The target is a Cellulomonas protein of the polyketide cyclase / dehydrase and lipid transport family.

Target sequence: MIPRETSASIELPVPVGEAWQALAAAAREDGTGAWHFEHADVVLDPVITPGEAAGGSARWGEVDFRVAVHLVPRGDGGSLVLFTAEASEEPHGVRSTAHASAAHRKARHDLEAMAEAVGRRVTNPTA

Starting minibinder: MDEALREAIEKARRFARASGIPHEIRVLRFEDSFGDIYYVVSAVPRDPYSSSPDFFSTVVKAR

Backbone model:
């Protein structure tokens, strides 16, 4: 059995509103308003809960994932940016299990890269 | 603790009913670097090509 979910996070010393702006700046917005991240085929729709959450999809390897990002305020005035990905369907067959494991590792790496990109925007907020 | 999680699950179920398409309710536990536990509760469309307006997700702190 492969895990259905993976996650990555970053804790930021700024309020959720500023973290949201950093998240939006780390993405590249396409003509439909959807967000795309460099180095990942992750598409997020920021309309779900603007300023708090965005959700969408990604494909890593041959596995489709539902992806979400959540912004959680911390008691010290900072924020937590939490990315999650859940596989949409389980793989079939033995070879598919190995490919699914690789896809989950790739997904975790890309989620970590997205979190890191948000962090860089907070520490280097130039337009 | 169980109360906040139960409420989040109920919200996800209400979203799924209101959306009119099949959803799966998922719960992911996450521990941050300070040891705080969060639950990510979502209603995820069973069809992976569904649009994001049919997706619900929220986070609750266990403590």
């Amino acid at each position: 059995m492969i895990p259905r979910e993976t996650s990555a996070s970053i804790e930021l010393p700024v309020p959720v509103g500023e973290a949201w702006q950093a998240l939006a700046a780390a993405a590249r917005e396409d003509g439909t308003g959807a967000w795309h991240f460099e180095h990942a085929d992750v598409v997020l729709d920021p309309v779900i809960t603007p300023g708090e959450a965005a959700g969408g999809s990604a494909r890593w390897g041959e596995v489709d994932f539902r992806v979400a990002v959540h912004l959680v305020p911390r008691g010290d005035g900072g924020s937590l940016v939490l990315f999650t990905a859940e596989a949409s369907e389980e793989p079939h067959g033995v070879r598919s299990t190995a490919h699914a494991s690789a896809a989950h590792r790739k997904a975790r790496h890309d989620l970590e890269a997205m979190a890191e990109a948000v962090g860089r925007r907070v520490t280097n907020p130039t337009a | 603790m169980d109360e906040a999680l139960r409420e989040a699950i109920e919200k996800a179920r209400r979203f799924a009913r209101a959306s009119g398409i099949p959803h799966e309710i998922r719960v992911l536990r996450f521990e941050d670097s300070f040891g705080d536990i969060y639950y990510v509760v979502s209603a995820v469309p069973r069809d992976p090509y569904s649009s994001s307006p049919d997706f619900f997700s929220t986070v609750v702190k266990a403590r």

The structures and effects described here are predictions from a structural model, plausible but never measured.

Problem: Step 1 is E24I+S52R. Binder E24, in the first strand, grazes target R4, while loop residue S52 lies at the fringe of target D45, I48, G55 and R66. Is this variant predicted to be a poorer binder than the template, meaning the best design so far?

Solution: No, it is modelled as about equivalent, so the starting design stays the template. R52 forms a salt bridge with target D45, and I24 finds no lasting partner. An exposed charge pair may add little, since water already satisfies both charges.

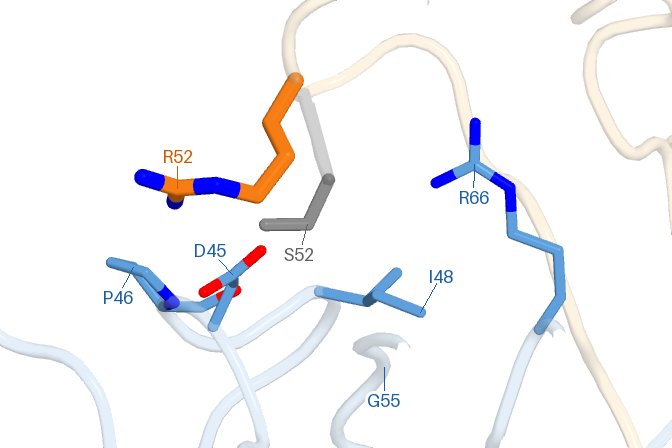
S52R, with the old side chain gray, the new one orange, and target residues including D45, I48 and R66 blue. Here and below, any dashes link polar atoms that lie close in one sampled model; some don't hold up in repeat predictions, and the text doesn't count them.

Problem: Binder F55, in a loop, rests on target A68, and V59, in the third strand, lies against target H70 and V72. Should we consider F55W+V59A a downgrade?

Solution: No, it is a large predicted upgrade and becomes the template. W55 spreads across target G55, R66 and A68, while A59 touches only target H70. The binder shifts, bringing its D36 and Y38 into polar contact with target R74, although S50 loses a backbone hydrogen bond to target R66. A broader ring and a smaller strand residue may together let it settle more snugly, but this step cannot divide the credit.

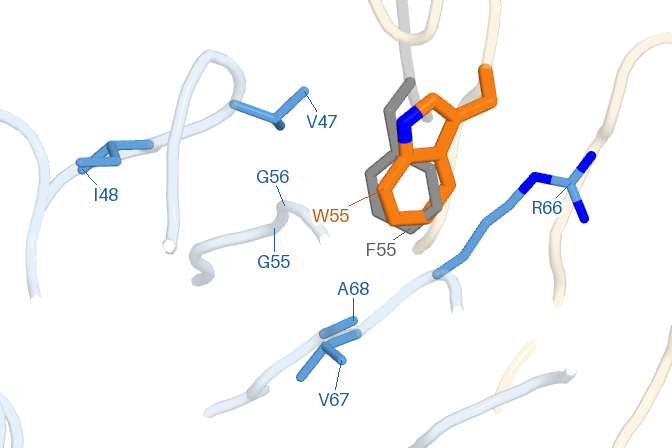
F55W beside target G55, R66 and A68.

Problem: In the new template, first-strand L28 only brushes target T84. Third-strand K61 lies along target R74 and hydrogen-bonds to its backbone. Does L28N+K61Y leave predicted binding better or worse?

Solution: Worse, so neither substitution is kept. N28 hydrogen-bonds to target E5, and Y61 meets target V72, R74 and L80, with a hydrogen bond to R74. However, the binder moves, pulling F30 off target S9 and L80, and Y38 off target V72. The new contacts probably fail to repay those losses.

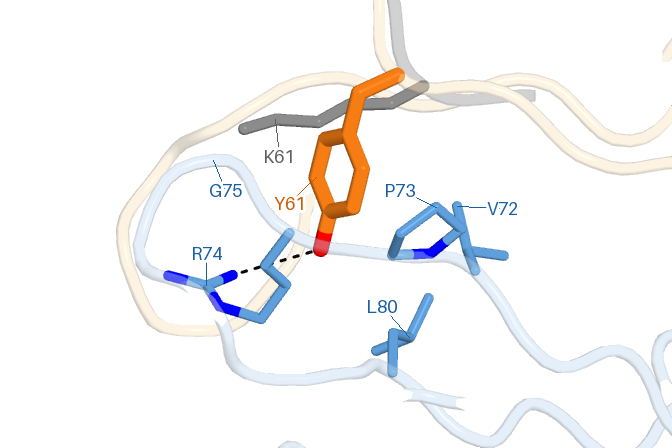
K61Y near target V72, R74 and L80.

Problem: Binder loop residue S33 hydrogen-bonds to target E11 through both backbone and side chain. Would S33H help or hurt the interaction?

Solution: Neither, really, in the model, and serine stays. H33 keeps both kinds of bond and adds some packing against target E11. The backbone bond needs no particular side chain, which may explain the tolerance.

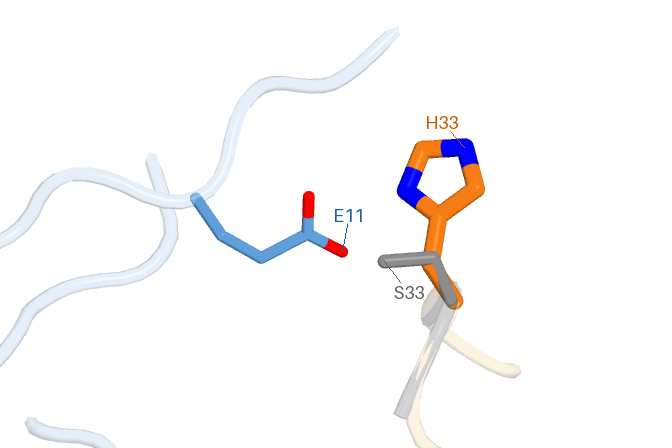
S33H next to target E11.

Problem: A59, in the binder's third strand, sets its methyl group against target H70. Is the A59F variant expected to be a poorer binder than the template?

Solution: Yes, it is predicted to be far poorer, and alanine is retained. The model cannot place this variant reliably, so its contacts are unknown. Most likely a phenyl ring does not fit where the strand runs so close to the target.

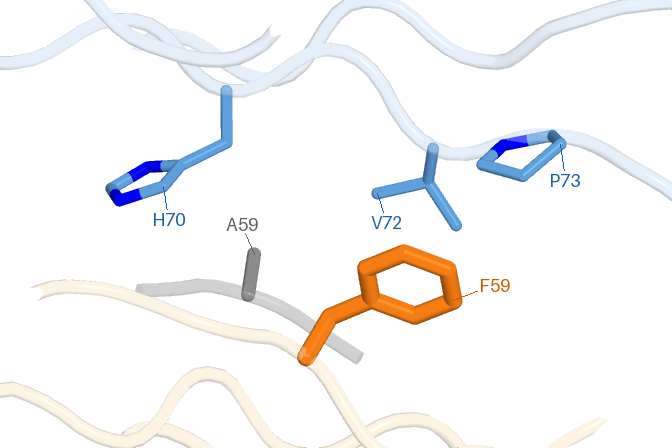
A59F with target H70, V72 and P73.

Problem: Binder D36, in the second strand, makes a salt bridge with target R74, whereas loop residue P53 has no consistent contact. Does D36T+P53N count as a downgrade?

Solution: Yes, a predicted downgrade, and the template stands. T36 lets go of the target, and N53 merely skims target V47. Binder Y38 and K61 also lose their hydrogen bonds to target R74. Loosening that cluster is a plausible cause, though losing proline's stiffness could matter too.

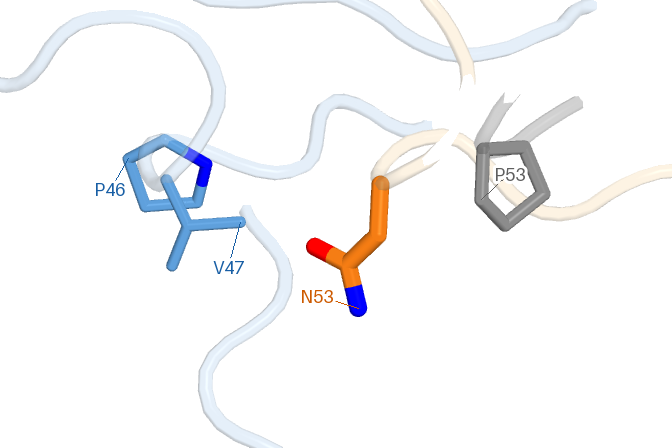
P53N near target P46 and V47.

Problem: Binder V40, in the second strand, lightly touches target H70 and L82, and T58, in the third, just reaches H70. Is modelled binding better or worse with V40A+T58V?

Solution: Worse, and the pair is dropped. Both new residues keep the same faint contacts, while binder L28 and S57 actually gain packing on target T84 and H70, respectively. The contacts do not explain this loss.

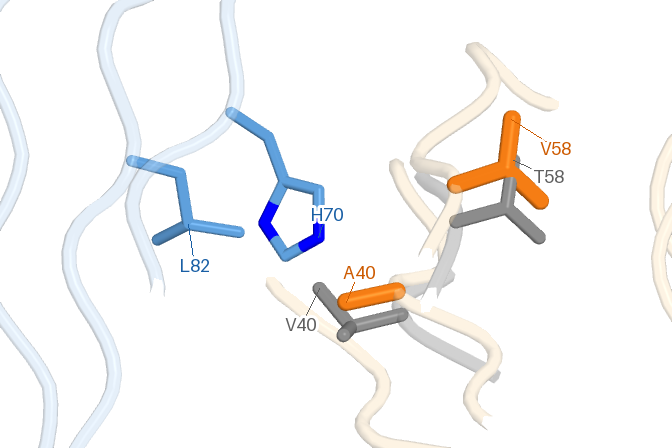
V40A+T58V with target H70 and L82.

Problem: V40E puts a charge at that same second-strand position, where valine sits just within reach of target H70 and L82. Would it help or hurt?

Solution: The prediction is that it hurts badly, so valine stays. No dependable bound arrangement emerges. Glutamate would probably have to shed its water beside the greasy target L82, with too little compensation for burying the charge.

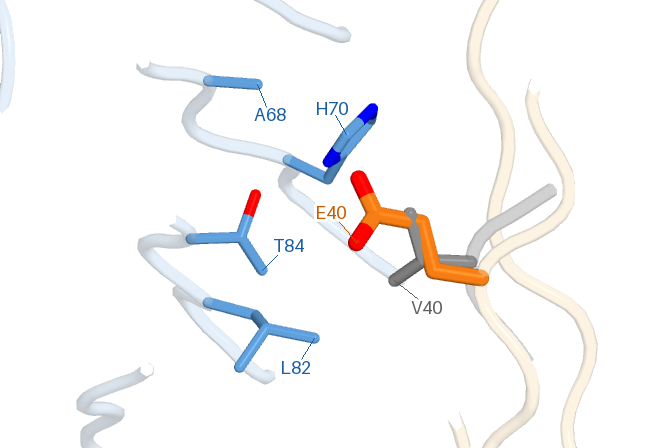
V40E laid onto the earlier design's pose, with target A68, H70, L82 and T84.

Problem: Binder P48 sits in a loop, in glancing contact with target S88. Does P48R make a poorer binder in the model?

Solution: No, predicted binding is about equivalent, and proline remains. R48 lies against target S88 and E90 and hydrogen-bonds to the S88 backbone. It also approaches the positive target R4, so repulsion may cancel the benefit.

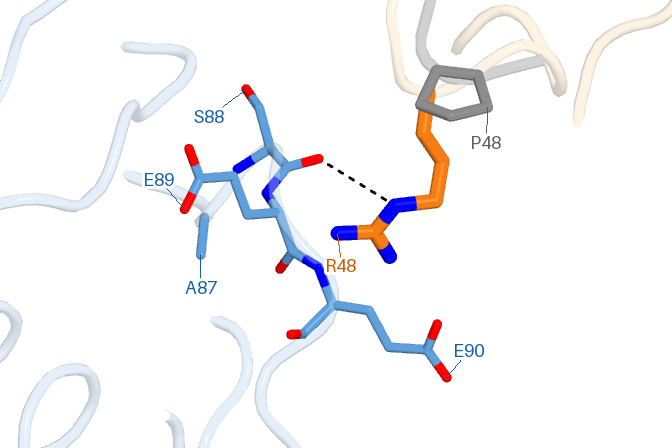
P48R beside target S88, E89 and E90.

Problem: F30, in the binder's first strand, nestles against target S9, L80 and L82. Should F30H be considered a downgrade?

Solution: No, it is a predicted upgrade, and H30 joins the template. Histidine gives up target L80 but contacts S7, A8, S9 and L82, hydrogen-bonding to both serines. Binder L28 also settles onto target T84. This patch is partly polar, so it probably prefers a ring that can both pack and pair with hydroxyl groups.

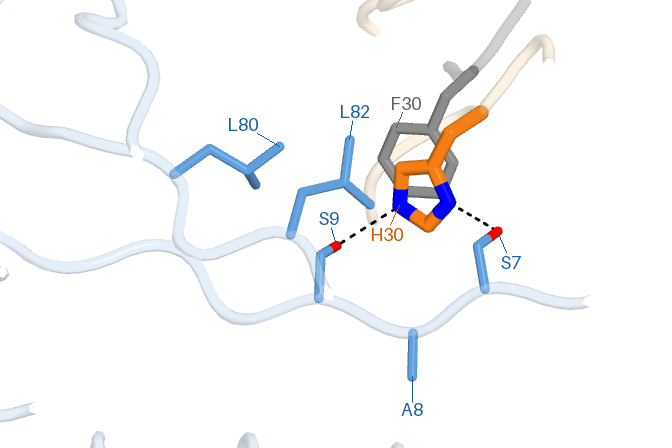
F30H among target S7, A8, S9, L80 and L82.

Problem: D36E+K61V changes two binder strand residues that hold target R74, D36 by a salt bridge and K61 by packing and a hydrogen bond to its backbone. Does predicted binding come out better or worse?

Solution: Worse, leaving the template unchanged. E36 preserves the salt bridge, but V61 loses target R74 and only grazes V72. Suspicion falls on valine, which is short and has no side-chain hydrogen-bond donor, although the substitutions are not tested separately.

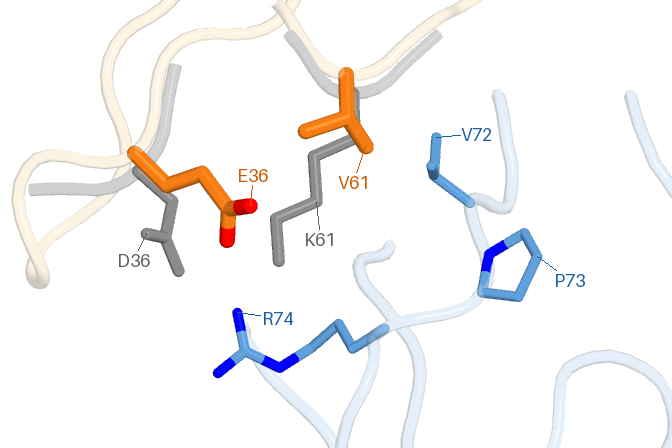
D36E+K61V around target V72, P73 and R74.

Problem: Binder loop residue F34 leans on target E11 and R74, while third-strand T58 hardly reaches target H70. Would F34Y+T58K help or hurt?

Solution: Neither, by this prediction, and the pair is not carried forward. Y34 and K58 reproduce the old contacts, suggesting that the added hydroxyl and charge find little to do at the interface.

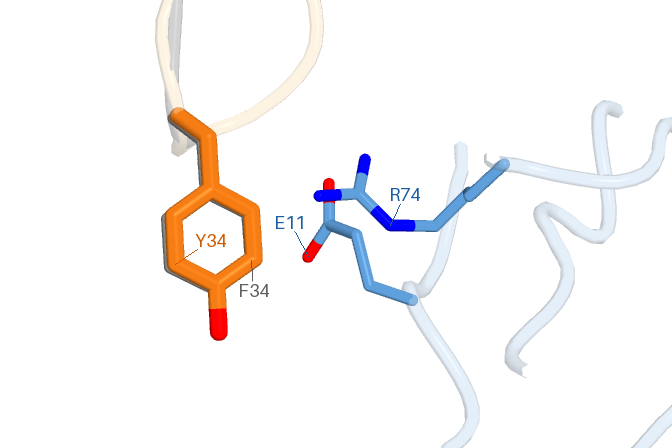
F34Y alongside target E11 and R74.

Problem: Binder H30, in the first strand, hydrogen-bonds to target S7 and S9, and loop residue W55 now covers target I48, G55 and R66. Is H30F+W55Y expected to bind more poorly than the template?

Solution: Yes, far more poorly in the model, so H30 and W55 stay. F30 returns to target S9, L80 and L82 without the hydrogen bonds, and Y55 keeps target I48 and R66 but loses G55. Step 10 already favors histidine over phenylalanine, and the size of this drop suggests that the smaller ring at binder position 55 costs something as well.

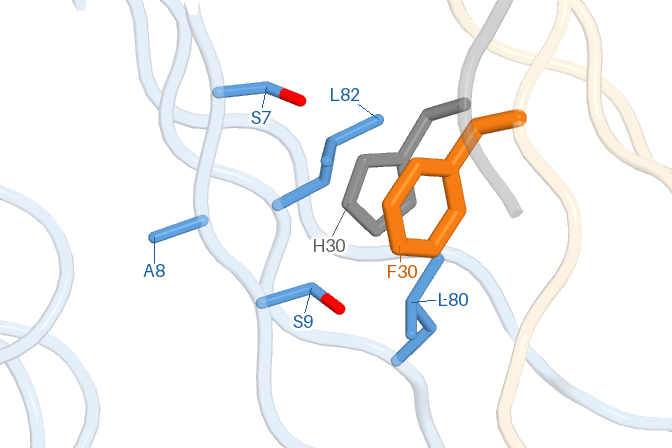
H30F with target S7, S9, L80 and L82.

Problem: Binder Y38, in the second strand, lies over target V72 and L80 and hydrogen-bonds to R74. Third-strand A59 touches target H70. Should we regard Y38S+A59S as a downgrade?

Solution: Yes, a large predicted downgrade, and both substitutions are discarded. The model finds no convincing placement for the binder. Serine probably leaves the hydrophobic patch under the tyrosine uncovered, and a hydroxyl may be unwelcome at the snug position 59. Either could be responsible.

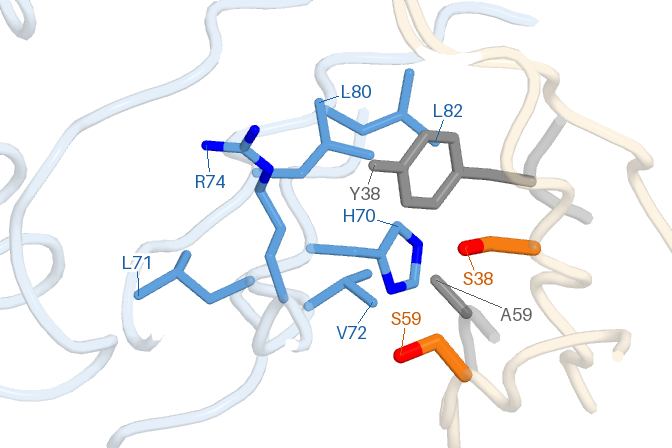
Y38S+A59S near target H70, V72, R74 and L80.

Problem: In the binder's first strand, H30 contacts target S7, A8, S9 and L82. Nearby D32 forms a salt bridge with target R74 but presses against the like-charged E11. Does H30I+D32H leave computed binding better or worse?

Solution: Worse, so the template holds. I30 touches only target L82. H32 hydrogen-bonds to target S9 and E11 and reaches L80, but the salt bridge is gone, and binder S33 and F34 lose their hold on target E11. Relieving the repulsion apparently cannot make up for the disrupted polar contacts.

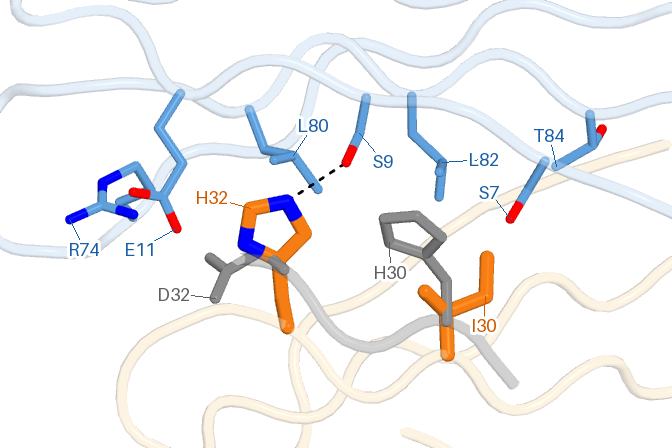
H30I+D32H with target S7, S9, E11, R74 and L82.

Problem: K61D changes only the binder's third-strand lysine, which runs along target R74 and bonds to its backbone. Would it help or hurt?

Solution: It is predicted to hurt, and lysine is kept. D61 makes just a faint contact with target V72 and forms no salt bridge with R74, despite the opposite charge. Lysine's reach and hydrogen-bond donor seem to be what count, consistent with the losses in the pairs containing K61Y and K61V.

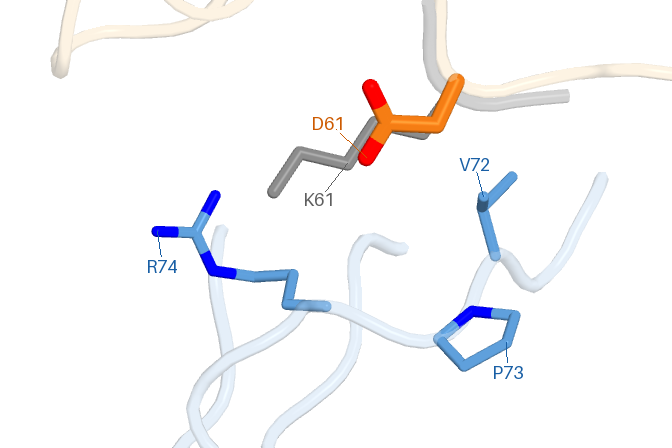
K61D beside target V72, P73 and R74.

Problem: Binder loop residue F34 rests against target E11 and R74, and second-strand D36 pairs with the same arginine. Is F34R+D36A a poorer binder in the model?

Solution: No, it is predicted to be roughly equivalent, and the template is unchanged. R34 makes a salt bridge with target E11, though it sits near the positive R74. A36 has no stable contact, and binder D32 and Y38 lose their polar links to target R74. The new bridge may offset these losses; in this combination, at least, D36 is dispensable.

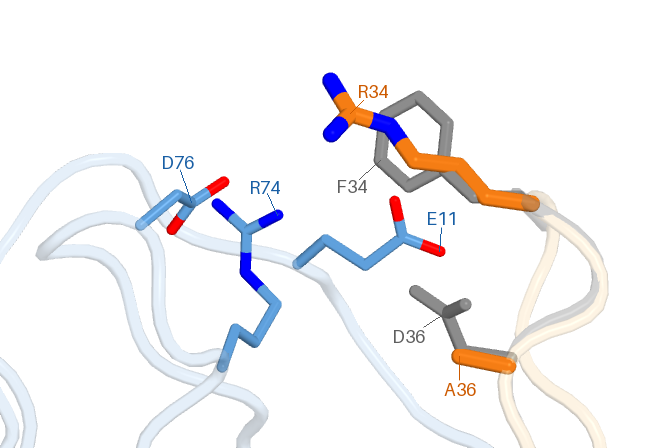
F34R+D36A with target E11, R74 and D76.

Problem: In its loop, binder S33 still holds target E11 through backbone and side-chain hydrogen bonds. Would S33N amount to a downgrade?

Solution: No, the prediction is essentially a lateral move, so serine remains. Like histidine earlier, asparagine preserves the bonds and adds packing against target E11. The position seems to accept polar side chains of different sizes.

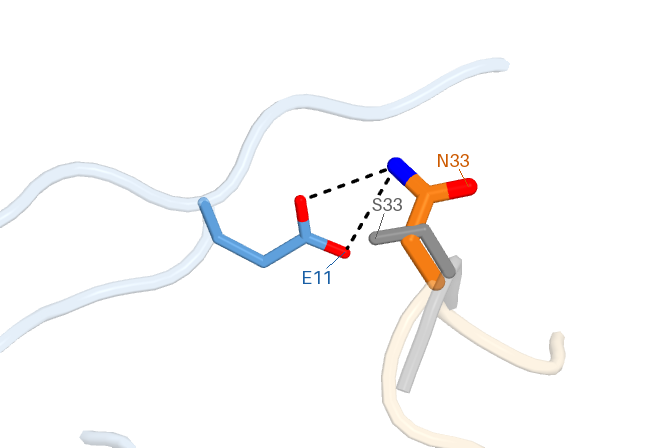
S33N next to target E11.

Problem: Binder D47 lies in a loop and makes no sustained contact with the target. Does D47P leave predicted binding better or worse?

Solution: Better, and P47 enters the template. Proline has no lasting target contact either, but binder S50 regains its backbone hydrogen bond to target R66 and touches E89. W55 adds target G56, while L28 slips off target T84. Proline restricts the backbone, so it may hold the loop in a shape that presents nearby residues well.

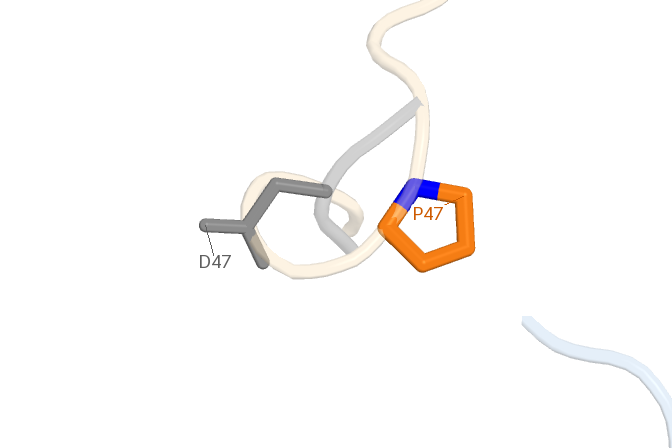
D47P, with the old binder laid onto the new pose and no target residue near enough to draw.

The best design in the series carries F30H+D47P+F55W+V59A. It is predicted to bind far better than the starting design, and its interface is modelled with confidence.

Final sequence: MDEALREAIEKARRFARASGIPHEIRVLRHEDSFGDIYYVVSAVPRPPYSSSPDWFSTAVKAR

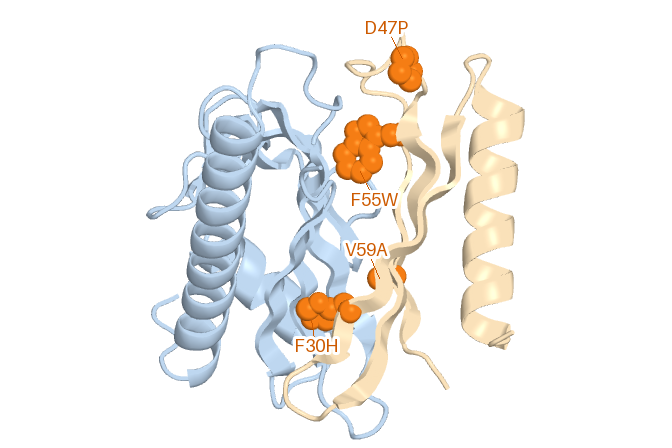
The whole final complex, with the target pale blue, the binder pale orange, and side chains that differ from the start as orange spheres.

For this target, the predictions favor a binder sheet whose side chains match the opposing strands in size and polarity. Binder position 30 does best with histidine, which packs while hydrogen-bonding to target S7 and S9. A broad tryptophan at 55, over target G55, G56, R66 and A68, works well together with a tiny alanine at 59 against target H70. Tyrosine at 38 and valine at 40 cover the hydrophobic surface around target V72, L80 and L82.

Around that core, the predictions favor lysine at binder position 61 to reach the backbone of target R74, and proline at 47, probably to shape its loop. Binder D32 and D36 also pair with target R74, and R26 with target E86, though their separate contributions are untested. Near target E11 there is more freedom: binder position 33 accepts serine, histidine or asparagine, and 34 takes tyrosine or arginine in the combinations tried.

The clearest things to avoid in the binder are bulk at 59, a negative charge at 40 and aspartate at 61. Variants that strip the hydrogen bonds from 30, or shrink 38, 40 or 55, also fare poorly in the model, though each carries a second substitution. Extra contacts at the rim bring no clear predicted gain, so judge each substitution by what happens across the whole interface.